Researcher: The starting design is an 81-residue minibinder: SLSAEDADYYFNLPLPAAEFLDSTITFFLFDDNGNDDPNIKDGDIALFELVDEDTGKTAEKSGKFKGNAVTIDLPADLFDN

Its target is a YCII-related domain-containing protein from Harpellales: MIQQNPKYFYFIIHESTDPIHVARKPSVVDEHVAYLKTIKAESYLQSAAVIKNKDGDYIGAILLCRADSEHHAKSLIENDPFVKDGIWDINTLKVHEVLIMHI

Folding the sequences together gives this model.
């Protein structure tokens, strides 16, 4: 699946604070989890992280993806149901190619 | 402060600090098949070099794995030094 010298991409994204998106999140969670399991099984998801504020509310997420190119990695994130349904605010997405030393 | 040679895992993480300070992050690591990484032992140390994207300032955080997960806190003053 992954070539001899895989590339790694770090993504960080904020959850939407729009009340419509916040209210929609519970109905999308199962599809999101199923999507993450799919890309994990295909070896594209090296790490996932959740970010919480002091009150315990989820405010963002980090994905560390193994992909053939930045374009491929971006498509993985853009196909996440949370992005498609606005739960994660795509306008806040930051992308960095990174080097992995001990993974 | 913990050096990279004392850590079992190392991450360099650019961070949009204005949005995420005063928070916590919990990382989960997976193997190539999407399972929990079987090489992680409880107590293994992850070292994070965090970089403020706006200023280039750096900070270090470490945490110990419990299962395949590790949590770090990002206090509001993380990049003040």
């Amino acid at each position: 699946m992954i070539q001899q010298n895989p590339k790694y991409f770090y993504f960080i994204i904020h959850e939407s604070t729009d009340p419509i998106h916040v209210a929609r999140k519970p109905s999308v969670v199962d599809e999101h989890v199923a999507y993450l399991k799919t890309i994990k099984a295909e070896s594209y998801l090296q790490s996932a992280a959740v970010i919480k504020n002091k009150d315990g509310d989820y405010i963002g997420a980090i994905l560390l993806c193994r992909a053939d190119s930045e374009h491929h990695a971006k498509s993985l994130i853009e196909n996440d149901p949370f992005v498609k349904d606005g739960i994660w605010d795509i306008n806040t997405l930051k992308v960095h190619e990174v080097l992995i030393m001990h993974i | 402060s913990l050096s990279a040679e004392d850590a079992d895992y190392y991450f360099n993480l650019p961070l949009p600090a204005a949005e995420f300070l005063d928070s916590t992050i919990t990382f989960f690591l997976f193997d190539d098949n999407g399972n929990d990484d079987p090489n992680i032992k409880d107590g293994d140390i992850a070292l994070f070099e965090l970089v403020d994207e706006d200023t280039g300032k750096t900070a270090e955080k470490s945490g110990k794995f419990k299962g395949n997960a590790v949590t770090i806190d990002l206090p509001a003053d993380l990049f003040d030094n």

How do they fit together?

Modeller: The binder's second strand pairs backbone to backbone with the target between Gln46 and Lys52. Binder Ile25, Phe27 and Phe30 pack along this edge, while Phe20 reaches in from a loop. All structures and effects here come from computational prediction, not measurement.

Researcher: Binder Ser23 grazes the target around Lys52, and Phe27 rests on target Ala49 and Ile62. How does Ser23Leu with Phe27Val look for binding?

Modeller: Very poor; predicted binding deteriorates sharply, and no reliable pose emerges. Valine may be too small to replace the ring, but either edit could be responsible.

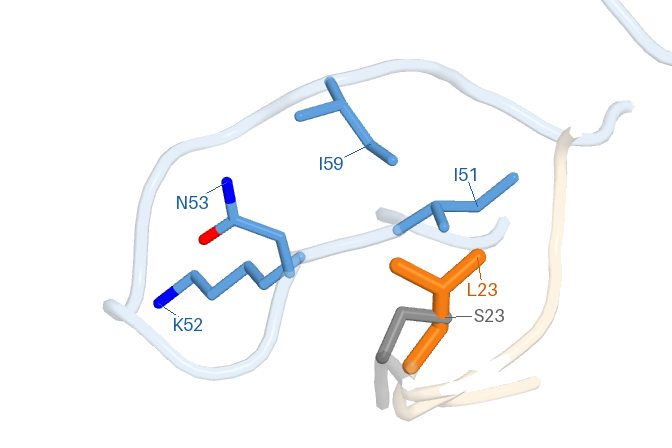
Ser23Leu near target Ile51, Lys52, Asn53 and Ile59, with the old side chain gray, the new orange and the target blue. Here and below, any dashes link polar atoms that lie close in one sampled model; the text counts only contacts that most of the models share.

Researcher: Binder Phe20 nestles among target Ile12, His14, Ile51 and Ile59. True or false: Phe20Thr changes binding very little.

Modeller: False; modelled binding deteriorates. Threonine only brushes target Ile12, probably leaving this largely hydrophobic patch underfilled.

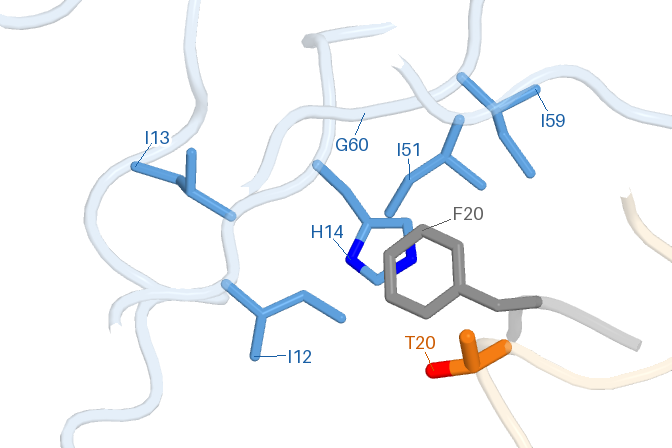
Phe20Thr with target Ile12, His14, Ile51 and Ile59.

Researcher: Binder Ile25 meets target Ile51 and Ile62, and Phe30 covers target Lys40 and Leu45 through Ala48. Binder Phe28 hydrogen-bonds to target Ser47 and Ala48, Gly34 to target Lys40. What are Ile25Phe, Phe28Leu, Phe30Tyr and Gly34Val likely to do together?

Modeller: Likely diminish binding greatly. The strand stays paired, but Val34 loses its bond and binder Phe27 leaves target Ile62. Crowding by Phe25 is one possible cause.

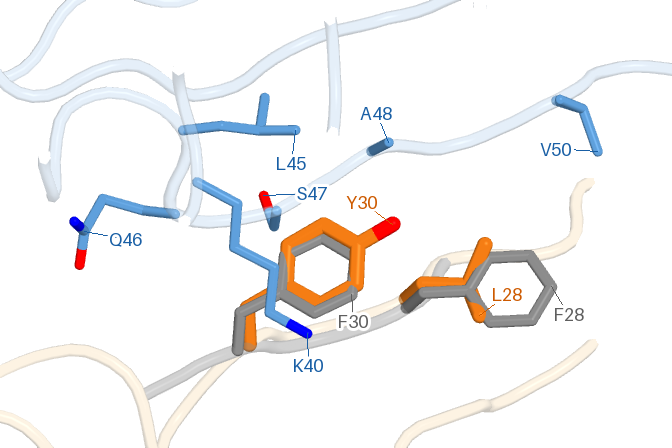
Phe30Tyr and Phe28Leu with target Lys40 and Leu45 through Ala48.

Researcher: Binder Glu19, in a loop, lies against target His14. Imagine changing only Glu19Met. How would affinity compare?

Modeller: Predicted affinity is higher, making this the running best. Methionine keeps target His14 and adds Thr92, suggesting that a flexible, uncharged chain packs better here.

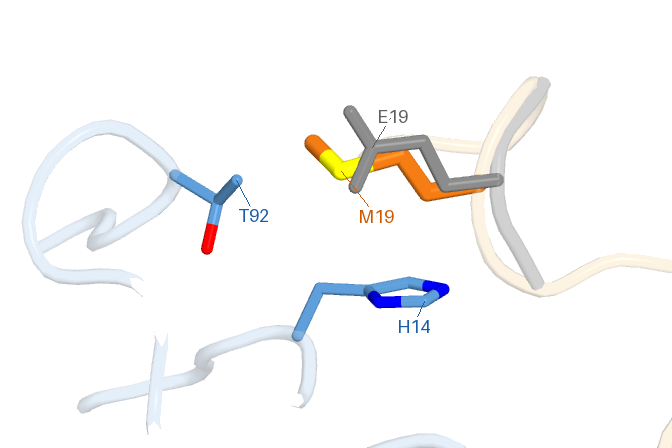
Glu19Met with target His14 and Thr92.

Researcher: Binder Glu5 has no lasting contact, and Asp22 now skims target Asn53 and Lys54. Could Glu5Gln with Asp22Ala cost some grip?

Modeller: Yes, the modelled grip loosens greatly. Ala22 grazes the target around Ile51, and binder Phe20 leaves target Ile12 and His14. The aspartate may help position the neighbouring loop, though its effect is not isolated.

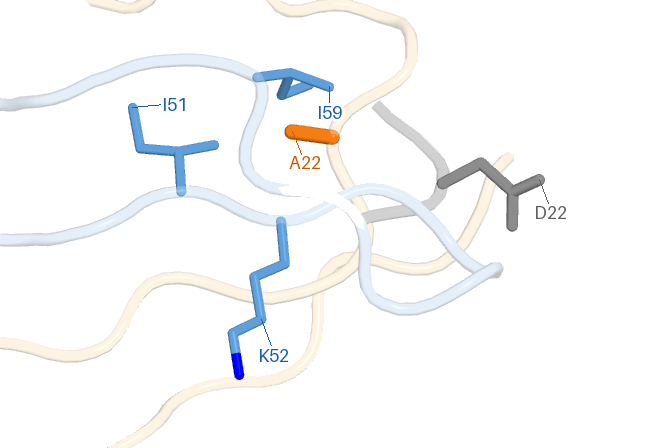
Asp22Ala near target Ile51, Lys52 and Ile59, with the old binder overlaid on the new pose.

Researcher: Binder Asp8 brushes target His102, and Thr24 pairs with target Lys52. What happens with Asp8Val and Thr24Asp?

Modeller: Predicted binding is roughly unchanged, so neither is kept. Val8 gains packing and a backbone bond with target Ile103. Asp24 preserves the pairing, presumably because it uses only backbone atoms.

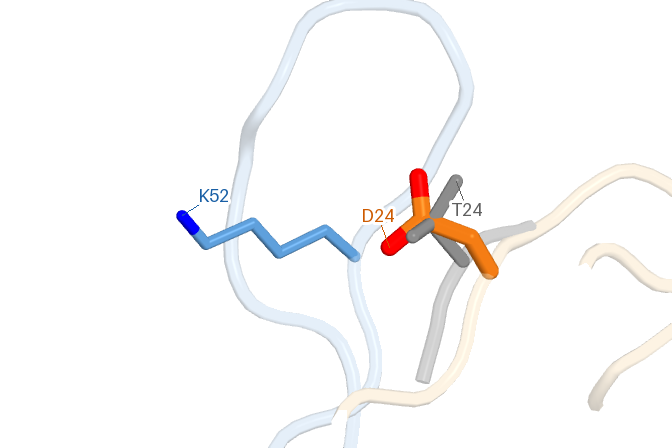
Thr24Asp with target Lys52.

Researcher: Back to binder Phe20, beside target His14 and the isoleucines. How does Phe20Tyr look?

Modeller: Poor; computed binding deteriorates. Tyrosine retains the packing and adds a hydrogen bond to target His14, so the contacts do not explain the loss.

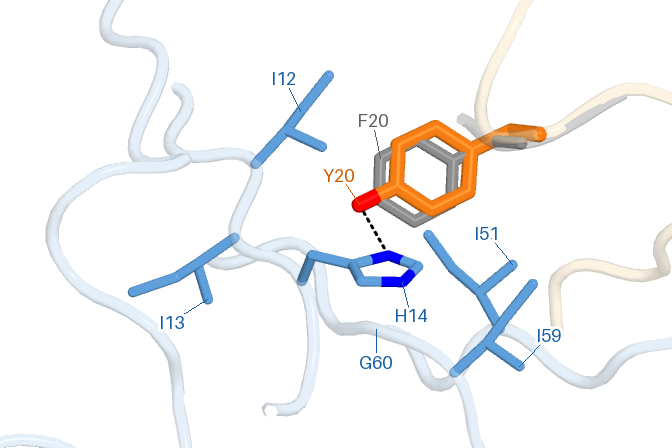
Phe20Tyr with target Ile12, His14, Ile51 and Ile59.

Researcher: Binder Thr26, Gly34 and Glu53 hydrogen-bond to target Val50, Lys40 and His96, respectively. True or false: Thr26Tyr, Gly34Tyr and Glu53Asn, plus Phe20Lys in the isoleucine patch, change little.

Modeller: False; predicted binding deteriorates severely, with no trustworthy placement of the binder. Burying lysine among hydrophobic residues could be costly, but the other edits may contribute.

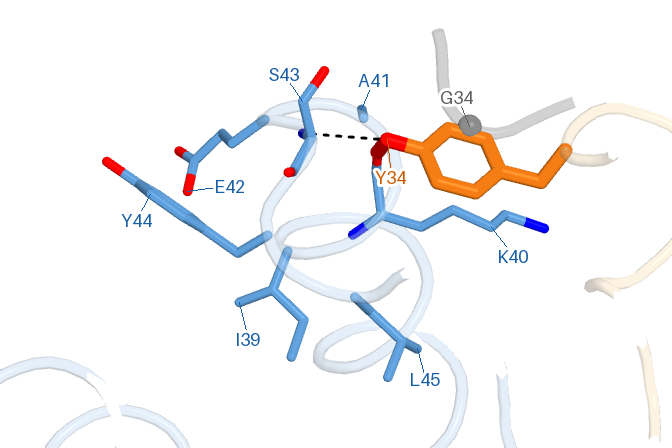
Gly34Tyr with target Ile39 through Leu45.

Researcher: Binder Ile25 touches target Ile51 and Ile62, while Phe28 bonds to target Ser47 and Ala48. What is Ile25Gln with Phe28Leu likely to do?

Modeller: Likely diminish binding greatly. Leu28 keeps its backbone bonds, but Gln25 loses target Ile62, and binder Asp32 loses its links to target Ser43 and Arg66. Polar glutamine probably suits the isoleucines poorly, although Leu28 may also matter.

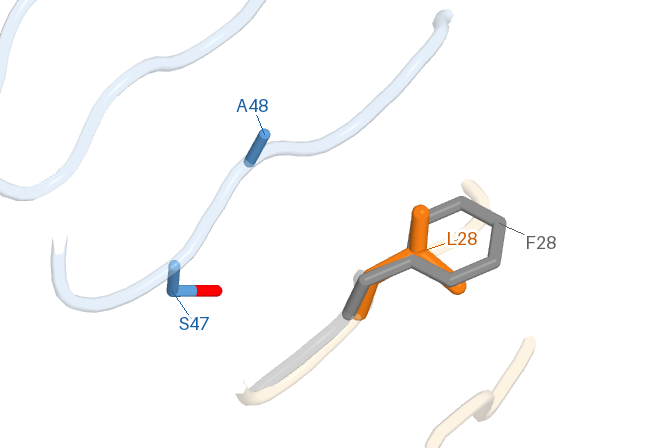
Phe28Leu with target Ser47 and Ala48.

Researcher: Binder Asp8 and Leu15 lightly touch target His102 and Ile12, respectively. With Asp8Glu and Leu15Tyr, how would affinity compare with the running best?

Modeller: It is predicted to be lower. Both new residues make only glancing contacts, which offer no clear explanation.

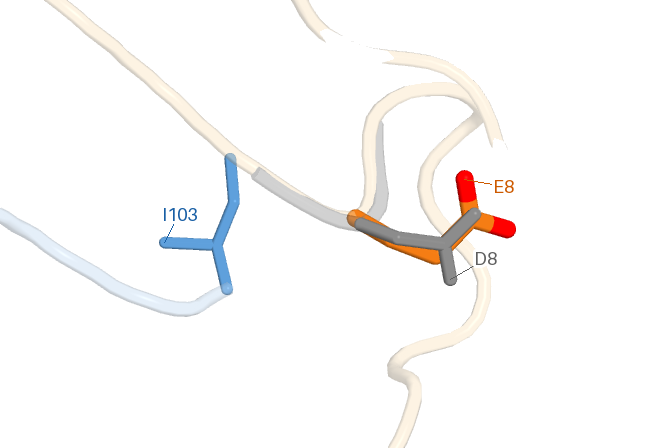
Asp8Glu with target Ile103.

Researcher: Binder Tyr10 grazes target Met101 and Ile103, and Pro16 sits on target Ile12. Could Tyr10Val with Pro16Tyr cost some grip?

Modeller: No, the expected grip stays about the same, and neither is kept. Val10 makes no lasting contact. Tyr16 reaches target Lys94 and hydrogen-bonds to His96, but binder Met19 loses its packing, perhaps cancelling the gain.

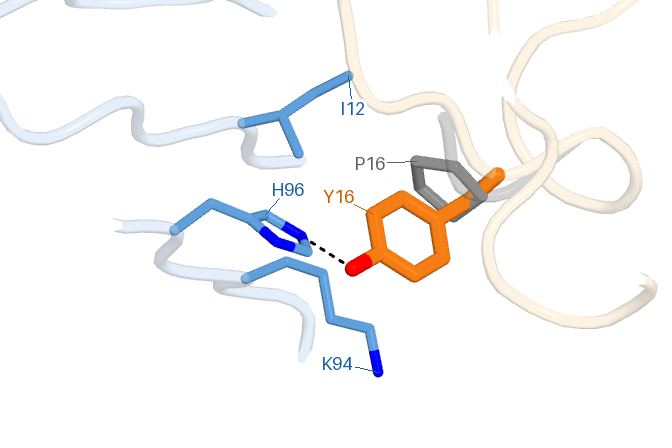
Pro16Tyr with target Ile12, Lys94 and His96.

Researcher: Binder Pro16 and Phe20 share target Ile12, Asn33 skims the target near Lys40, and Glu53 bonds to target His96. What happens with Pro16Phe, Phe20Ile, Asn33Val and Glu53Tyr?

Modeller: Modelled binding gets much weaker. The binder shifts, Ile20 keeps only target Ile51, and binder Pro14 leaves target Tyr10 and His96. The new rings at 16 and 53 meet target His96 and Lys94, possibly displacing the binder's first strand.

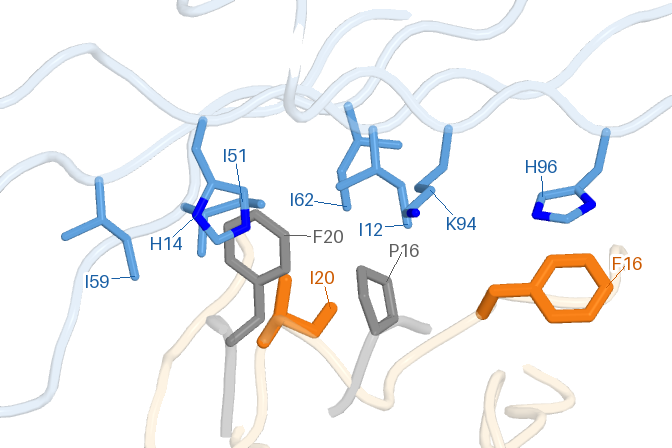
Phe20Ile and Pro16Phe with target Ile12, His14, Ile51 and His96.

Researcher: Binder Asn12 brushes target Val98, Phe20 fills the isoleucine patch, and Phe28 and Phe30 pair with target Ala48 and Gln46. How do Asn12Tyr, Phe20Tyr, Phe28Tyr and Phe30Tyr look?

Modeller: Promising: predicted binding improves, and all four join Met19 in the running best. Tyr12 touches only lightly, the strand pairing holds, and Tyr20 hydrogen-bonds to the backbone of target His14. Retaining rings probably preserves packing, but no single edit can take credit, and Phe20Tyr alone is unfavorable.

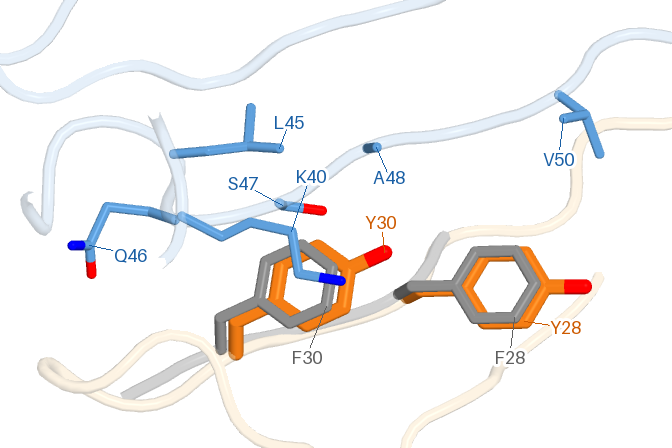
Phe30Tyr and Phe28Tyr with target Lys40 and Leu45 through Ala48.

Researcher: Binder Ala7 and Tyr10 touch target Ile103; Phe27 meets target Ala49 and Ile62; Tyr30 covers target Lys40, Leu45 and Ser47. True or false: Ala7Lys, Tyr10Phe, Phe27Glu and Tyr30Pro change little.

Modeller: False; computed binding deteriorates sharply. Glu27 loses target Ile62, and Pro30, lacking an amide hydrogen, loses the backbone bond to target Gln46. Both plausibly undermine the paired strand.

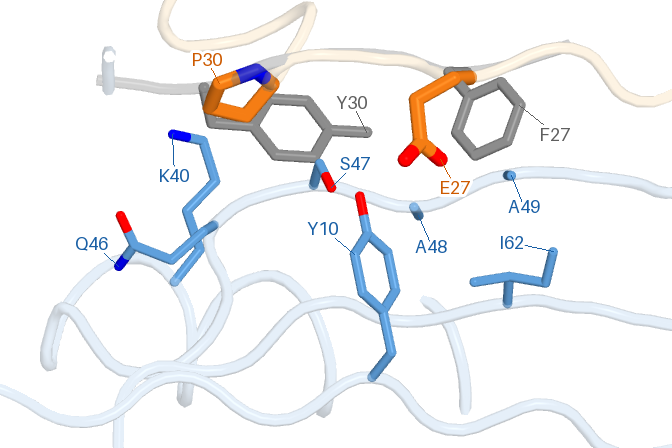
Tyr30Pro and Phe27Glu with target Lys40, Gln46, Ala49 and Ile62.

Researcher: Binder Asp8 grazes target His102 and Ile103, and Tyr30 both packs and pairs around target Gln46. What is Asp8Asn with Tyr30Glu likely to do?

Modeller: Likely diminish binding. Glu30 forms a salt bridge with target Lys40, apparently too little to replace the lost packing and backbone bond.

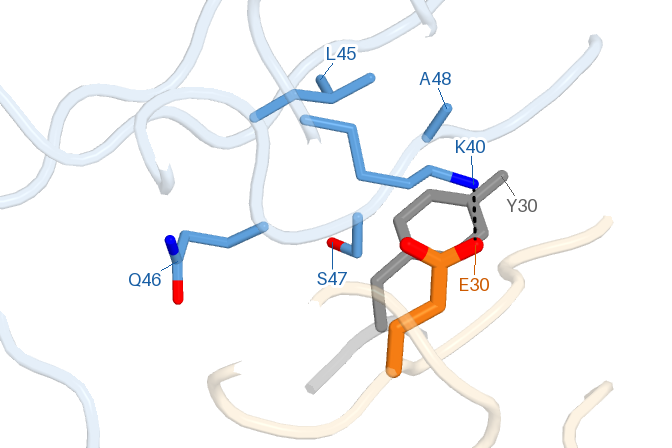
Tyr30Glu with target Lys40 and Leu45 through Ala48.

Researcher: Binder Met19 touches target His14 and Thr92, Tyr28 pairs with target Ala48, Asn33 skims target Lys40, and Glu53 bonds to target His96. Imagine Met19Ile, Tyr28Trp, Asn33Val and Glu53Asp together. How would affinity compare?

Modeller: Predicted affinity is far lower. Trp28 adds packing against target Ala49 and Val50, but Ile19 loses target Thr92 and Asp53 loses the hydrogen bond. Binder Asp22's salt bridge to target Lys54 also goes. These losses may outweigh the larger ring.

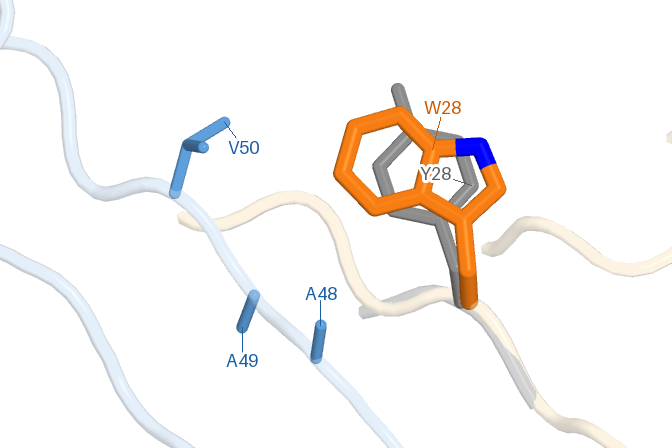
Tyr28Trp with target Ala48, Ala49 and Val50.

Researcher: Binder Ser23 lies lightly against target Lys52, and Tyr30 against target Lys40, Leu45 and Ser47 more firmly. Could Ser23Asn with Tyr30Thr cost some grip?

Modeller: Yes, the predicted grip loosens drastically, leaving the pose uncertain. Losing the ring is a plausible cause, though position 23 may also need to stay small.

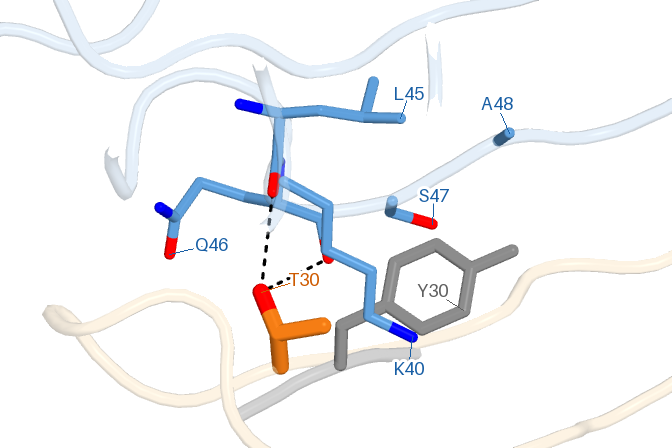
Tyr30Thr with target Lys40 and Leu45 through Ala48.

Researcher: Binder Met19 spans target His14 and Thr92, while Glu53 reaches target His96. What happens with Met19Phe and Glu53Asp?

Modeller: Computed binding gets weaker. Phe19 trades target Thr92 for Ile59, and Asp53 trades target His96 for a salt bridge with Lys94. The longer, flexible originals may reach more useful partners.

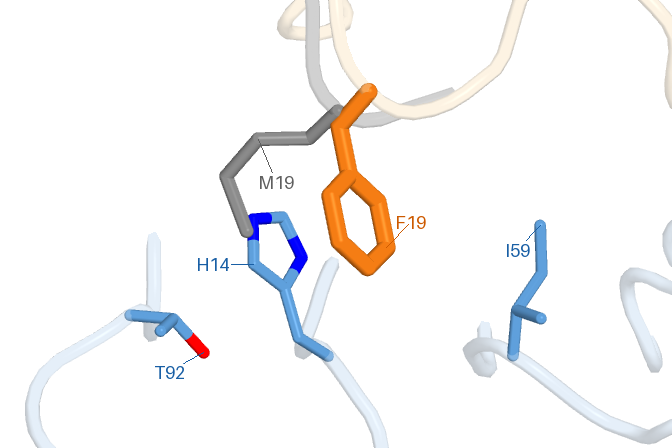
Met19Phe with target His14, Ile59 and Thr92.

Researcher: Binder Leu15, in the first strand, brushes target Tyr10 and Ile12, while Asp73 has no lasting contact. How does Leu15Met with Asp73Thr look?

Modeller: Promising: predicted binding improves, and both are kept. Met15 settles against target Ile12, and binder Leu29 against target Ser47. Methionine's flexibility may improve the fit, though Thr73, still without a steady partner, could act indirectly.

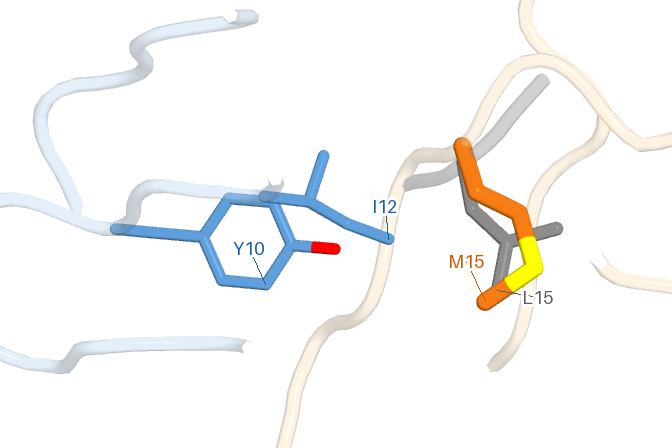
Leu15Met with target Tyr10 and Ile12.

Researcher: Which design is best overall?

Modeller: The one carrying Asn12Tyr, Leu15Met, Glu19Met, Phe20Tyr, Phe28Tyr, Phe30Tyr and Asp73Thr. Its interface is confidently modelled, and its predicted binding is far better than the starting design's: SLSAEDADYYFYLPMPAAMYLDSTITFYLYDDNGNDDPNIKDGDIALFELVDEDTGKTAEKSGKFKGNAVTITLPADLFDN

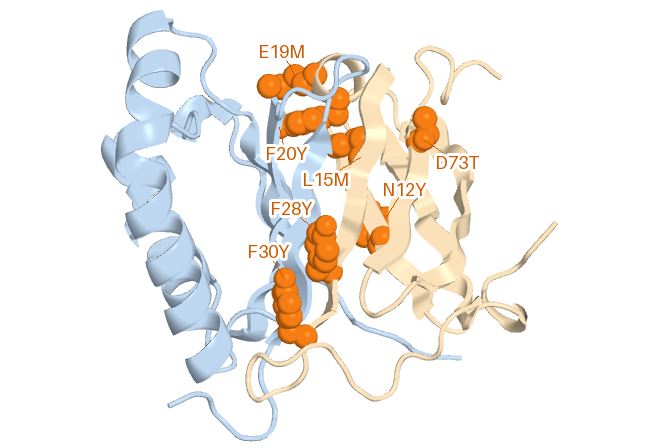
The final complex, with the target pale blue, the binder pale orange and the changed side chains as orange spheres.

Researcher: What does this target want from a binder?

Modeller: The predictions favor a strand paired with target Gln46 to Lys52 through binder positions 24, 26, 28 and 30. On the binder, they favor hydrophobic Ile25 and Phe27 facing target Ile62, and phenylalanine or tyrosine at 20, 28 and 30. Methionine suits 19, the only gain isolated to one edit, and perhaps 15. Binder Asp22, Asp32 and Glu53 supply polar links to target Lys54, Arg66 and His96.

They disfavor small or charged replacements for the binder's rings at 20, 27 and 30, proline in the paired strand, and larger residues at 23 or 34, though most of that evidence comes from combined edits. They also give little reason to add a contact at the expense of established packing.